# A minibinder against V-set domain-containing T-cell activation inhibitor 1

The starting design is a 90-residue minibinder that lays helices 3 and 4, and the loop between them, against strands and loops of its target, the Ig-like V-type domain of human V-set domain-containing T-cell activation inhibitor 1.

Target sequence: PEVNVDYNASSETLRCEAPRWFPQPTVVWASQVDQGANFSEVSNTSFELNSENVTMKVVSVLYNVTINNTYSCMIENDIAKATGDIKVT

Starting design: SSPFERTASSLRRILRTRDLSPRMRRSIERALRKVERATSAKELEAVFFELASVPPGSEEDRDAQIEAARHILEVIKIVEVQEAAAAGNN

Predicted structure:
């Protein structure tokens, strides 16, 4: 499954996007530097309808991102698991 | 018949004919009640996502969930067109 992660330096955020999911997945952020950290309070996950079929686009934004860190956006439902990684420099 | 009535009929058929886990049955029943009361595409979108958030307990659950969600999506599209036309009327 396709997962795209982009860094926005001006807002210090990461944006994770994944198309064509069903049923609705969960999203968990993780950091290589801060292993065990819970990012749920500094992230926002939303879902967008696909106008053409029974799927959704998953969008998650992680705030307060620090440089020199590697982050993972992990998306999972009962039938699929996908991960996007990014090293913020 | 109205798109709402057609969708409600489809959901009732799913409930009558498919072997659903208790959780999925309750979820589709809730979706049906909300479709019967809905007056806007926004309300129907909420129904779609609420149904889509329920983990299926079996392949039968998953198939039913997809079928129900498809009917809801179809009525969303129709209502969105109607709402856009109404917003454009003088």
């Amino acid at each position: 499954p396709e997962v795209n992660v982009d860094y926005n330096a001006s807002s210090e955020t990461l944006r994770c996007e994944a198309p064509r999911w069903f049923p609705q997945p969960t999203v968990v952020w993780a950091s290589q530097v801060d292993q065990g950290a819970n990012f749920s309070e500094v992230s926002n996950t939303s879902f967008e309808l696909n106008s053409e079929n029974v799927t959704m686009k998953v969008v998650s934004v992680l705030y307060n991102v620090t440089i020199n860190n590697t982050y993972s956006c992990m998306i999972e439902n009962d039938i699929a698991k996908a991960t996007g990684d990014i090293k913020v420099t | 018949s109205s798109p709402f009535e057609r969708t409600a009929s489809s959901l009732r058929r799913i409930l009558r004919t498919r072997d659903l886990s208790p959780r999925m049955r309750r979820s589709i029943e809730r979706a049906l009640r909300k479709v019967e009361r809905a007056t806007s595409a926004k309300e129907l979108e909420a129904v779609f996502f609420e149904l889509a958030s329920v983990p299926p307990g079996s392949e039968e659950d998953r198939d039913a969930q997809i079928e129900a969600a498809r009917h809801i999506l179809e009525v969303i599209k129709i209502v969105e067109v109607q709402e856009a036309a109404a917003a454009g009327n003088n």

All structures and effects on binding are computed predictions, not measurements. Each mutant is made from, and compared with, the working design, meaning the best so far. Only improvements carry forward.

## Helix 3 and the target's strands

Binder F49 rests against target F47, E48, L49 and M56. Does F49I weaken or strengthen binding?

Prediction: It weakens binding. Isoleucine reaches only target L49, and helix 4 loses some contacts too. The shorter, branched side chain probably cannot cover the strands as the ring does.

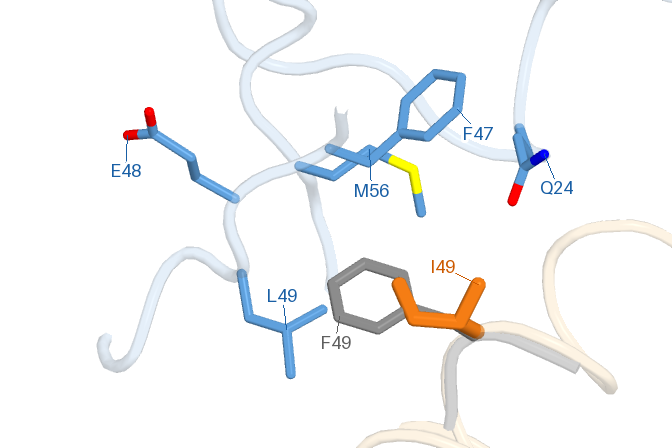
F49I beside target F47, E48, L49 and M56, with the old side chain gray, the new one orange and target residues blue. Here and below, any dashes link polar atoms that lie close in one sampled model; the discussion ignores those that don't recur across predictions.

F49Y adds a hydroxyl to that same ring. Is this mutant an improvement or a regression?

Prediction: A large regression. Tyrosine touches target F47 and L49 and hydrogen-bonds to their backbone, but leaves E48 and M56. Satisfying the hydroxyl may pull the ring out of place.

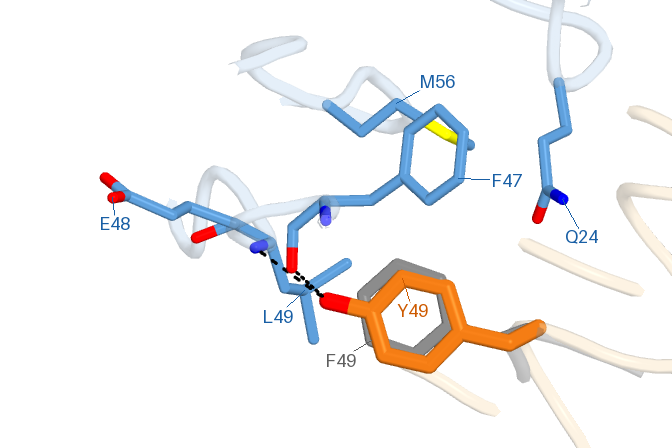
F49Y beside target F47, E48, L49 and M56.

Binder S53 lies against target Q24. Should S53G keep, gain or lose binding?

Prediction: It is likely to lose binding. Glycine only grazes Q24, and binder contacts with target P23, D78 and I79 disappear. Added flexibility may unsettle the end of helix 3.

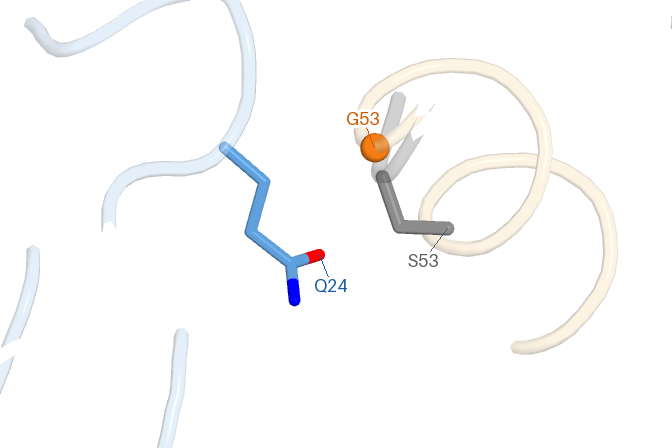
S53G beside target Q24.

## Helix 4 and the target's loops

Binder K77 touches target S51 and hydrogen-bonds to its backbone. With K77H, is binding tightened or loosened?

Prediction: Seemingly neither. Histidine finds no lasting contact, suggesting that the lysine's bond is dispensable, although a new salt bridge between binder R62 and target D78 could compensate.

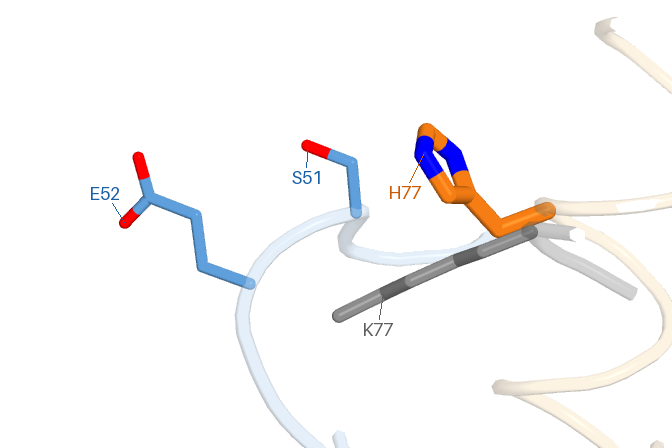
K77H beside target S51 and E52.

Binder L73 meets target L49, N53 and V54. Does L73V weaken or strengthen binding?

Prediction: It strengthens binding slightly, and L73V joins the working design. Valine touches target S51 instead, while binder F48 gains target F22. A smaller side chain may let the helices settle differently.

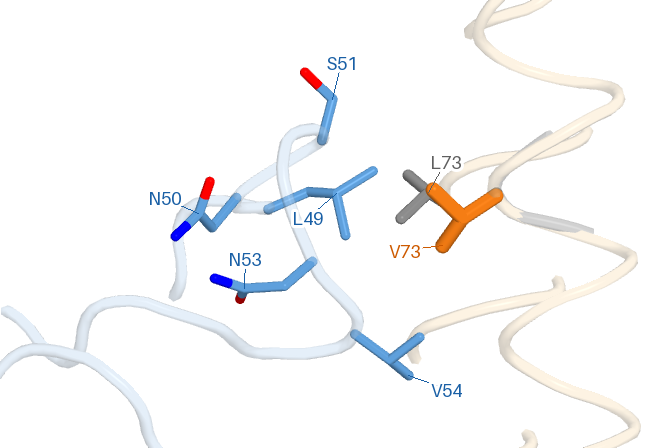
L73V beside target L49, S51, N53 and V54.

Binder I66 leans on target F22. Is I66R an improvement or a regression?

Prediction: A large improvement, and it is carried forward. Arginine keeps F22 and hydrogen-bonds to the backbone of target N53, while binder V73 reaches target V54. The bond is a tempting explanation, but the gain may come from removing an ill-fitting isoleucine.

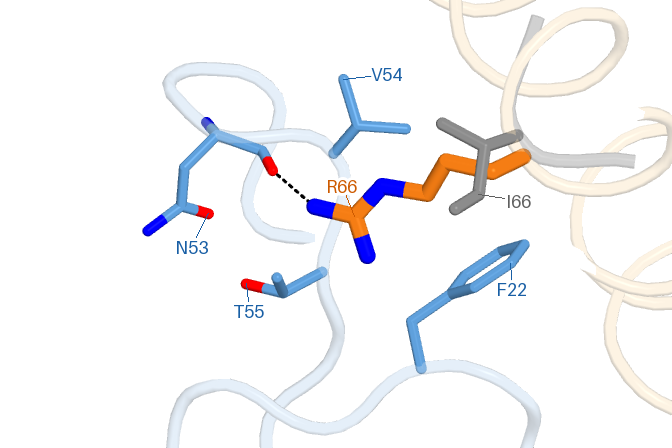
I66R beside target F22, N53 and V54.

## Across the two-helix face

In the working design, binder S53 now only brushes target Q24. Is S53L expected to keep, gain or lose binding?

Prediction: It is likely to lose binding. Leucine engages Q24 no better, and binder V73 loses target S51 and V54. Since glycine also falls short, this position seems to suit a small polar side chain.

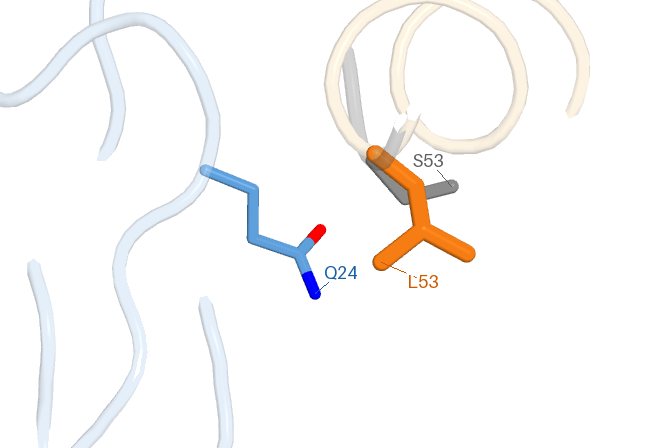
S53L beside target Q24.

Binder F49 still spans target F47, E48, L49 and M56. With F49S, is binding tightened or loosened?

Prediction: Greatly loosened, by the look of it. Serine merely skims target Q24, and binder A52 and V73 lose contacts as well. It is probably too small and polar to cover this largely hydrophobic patch.

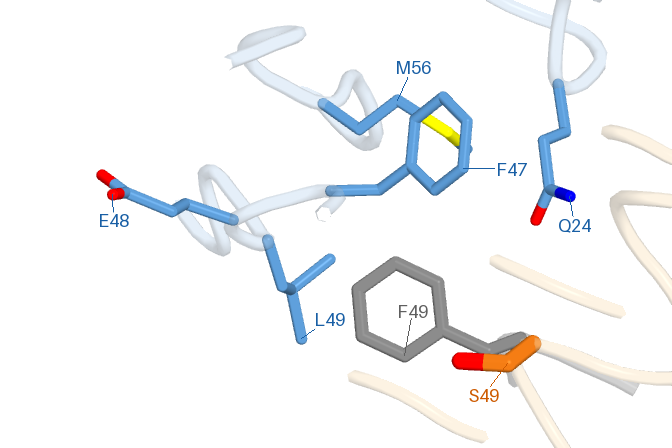
F49S beside target Q24, F47, E48, L49 and M56.

Binder R66 contacts target F22 and bonds to the backbone of target N53. Does R66P weaken or strengthen binding?

Prediction: Neither; it holds steady, and arginine stays. Proline keeps F22 but cannot donate the hydrogen bond. That suggests the earlier gain owes more to replacing isoleucine than to the bond.

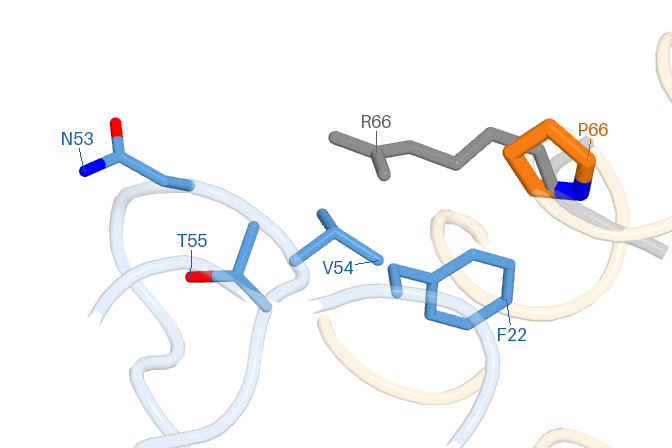
R66P beside target F22, N53 and V54.

Binder R62, on helix 4, forms a salt bridge with target D78 and touches target I79. Is R62Y an improvement or a regression?

Prediction: A slight improvement, which enters the working design. Tyrosine gives up the salt bridge and lies against target F22, P23 and I79. Covering these nonpolar side chains with a ring may be worth a little more than the charge pair.

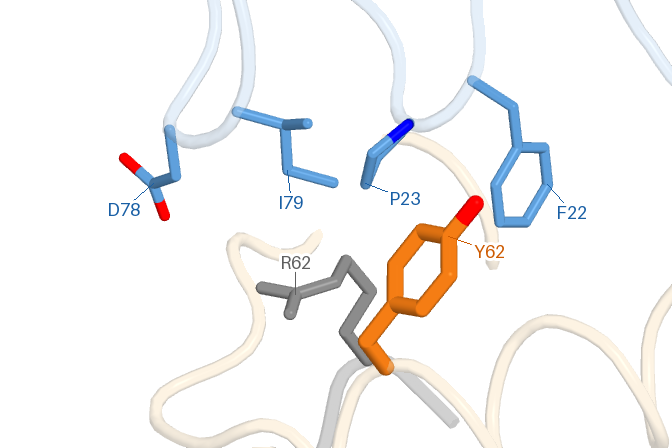
R62Y beside target F22, P23, D78 and I79.

F49P puts proline in helix 3, replacing the ring that covers target F47, E48, L49 and M56. Should it keep, gain or lose binding?

Prediction: It is likely to lose heavily. The binder cannot be placed with confidence, so there are no contacts to interpret. Proline removes the aromatic surface and may also distort the helix.

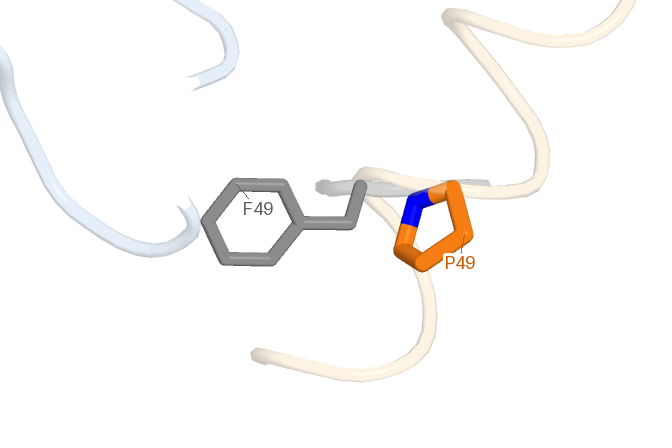
F49P, with the old binder laid onto the new pose and no target residue close enough to draw.

## The interface rim and the target's F22 loop

Binder K77 retains its contact and backbone hydrogen bond with target S51. With K77Q, is binding tightened or loosened?

Prediction: Apparently neither. Glutamine touches S51 without the bond. As with histidine, losing it seems to cost little.

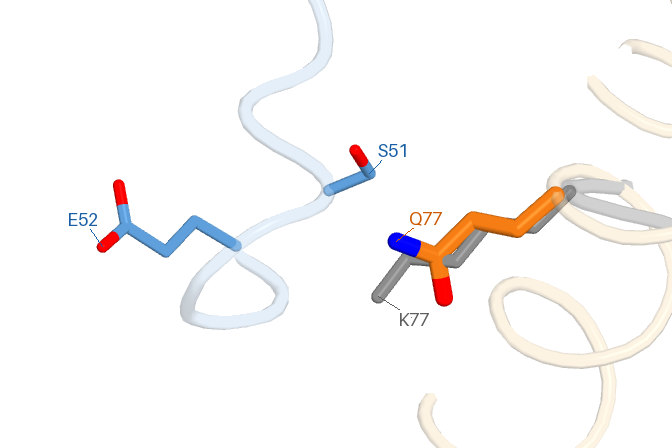
K77Q beside target S51 and E52.

P56, in the binder's loop, sits against target P23. Does P56V weaken or strengthen binding?

Prediction: Neither; binding is steady. Valine trades that contact for a backbone hydrogen bond with target D78, and binder S53 settles against target Q24. The exchanges may roughly cancel.

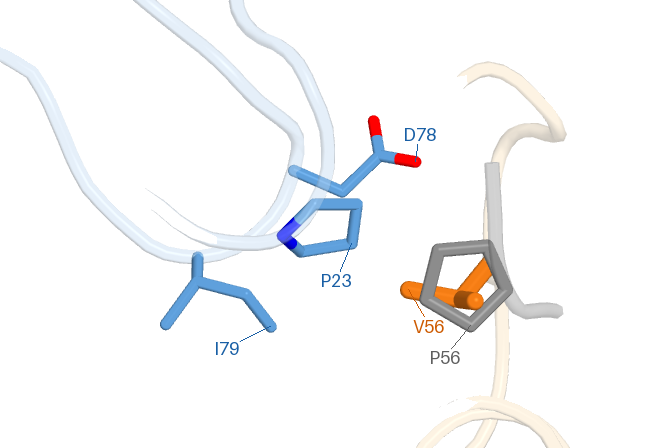
P56V beside target P23, D78 and I79.

Binder E45, on helix 3, scarcely reaches target L49. Is E45F an improvement or a regression?

Prediction: Neither; it performs on par. Phenylalanine makes fuller contact with L49, but binder Y62 loses target F22, perhaps offsetting the gain.

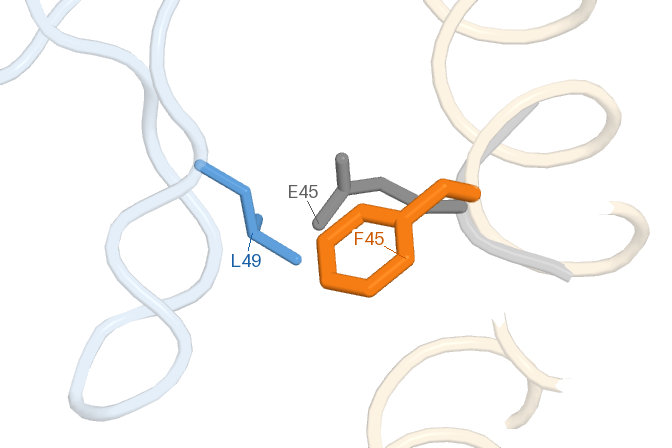
E45F beside target L49.

P55, in the binder's loop, makes only glancing contact with target D78. Would P55T keep, gain or lose binding?

Prediction: It is likely to keep it. Threonine and binder P56 both come to rest on D78, but extra contact with this charged side chain appears to add little.

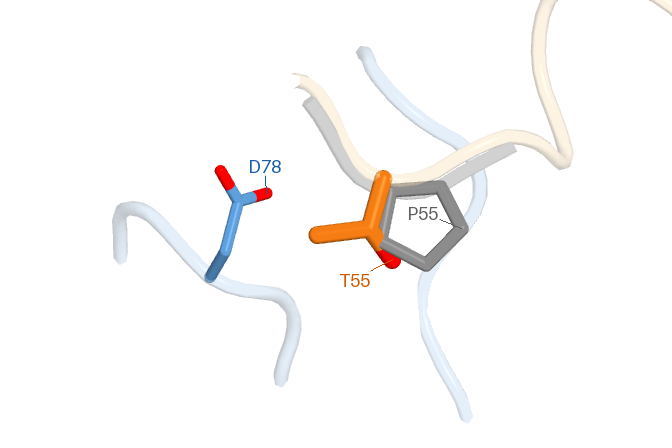
P55T beside target D78.

Binder A52, on helix 3, nestles against target F22, and its backbone hydrogen-bonds to that of target Q24. With A52Y, is binding tightened or loosened?

Prediction: Greatly loosened, it seems. No reliable arrangement of the complex emerges. Where the backbones approach so closely, there is probably no room for tyrosine.

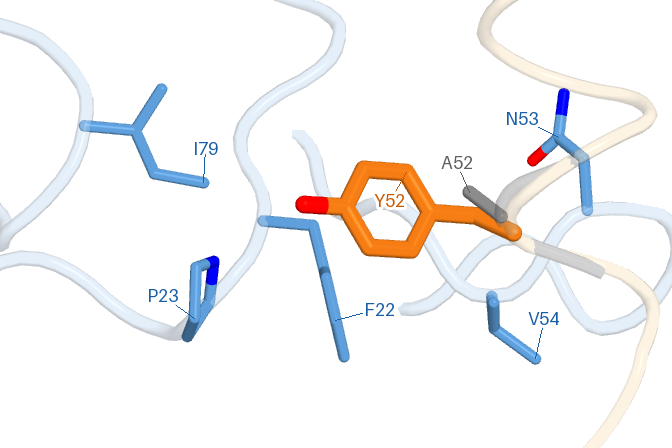
A52Y, with the old binder laid onto the new pose, near target F22, P23, N53, V54 and I79.

## What the target wants

The best design is L73V+I66R+R62Y. It is predicted to bind far better than the start, with a confidently modelled interface.

Final design: SSPFERTASSLRRILRTRDLSPRMRRSIERALRKVERATSAKELEAVFFELASVPPGSEEDYDAQREAARHIVEVIKIVEVQEAAAAGNN

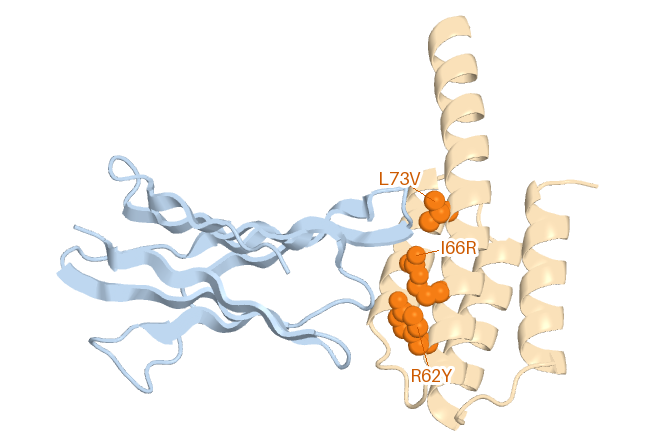
The final complex, with the target pale blue, the binder pale orange and side chains that differ from the start as orange spheres.

On helix 3, the predictions favor phenylalanine at binder position 49, covering target F47, E48, L49 and M56. They also favor a small residue at binder position 52, where alanine fits beside target F22 and Q24, and serine at 53.

On helix 4, they slightly prefer tyrosine at 62, against target F22, P23 and I79, and compact valine at 73, against target L49, S51 and V54. The largest predicted gain comes from replacing isoleucine at binder position 66, beside target F22, where arginine and proline do about equally well. Binder positions 45, 55, 56 and 77 tolerate the mutations tried.

The predictions argue against isoleucine, tyrosine, serine or proline at binder position 49, bulk at 52, and glycine or leucine at 53. Overall, they appear to reward a close fit over the target's nonpolar patches more than added hydrogen bonds or salt bridges.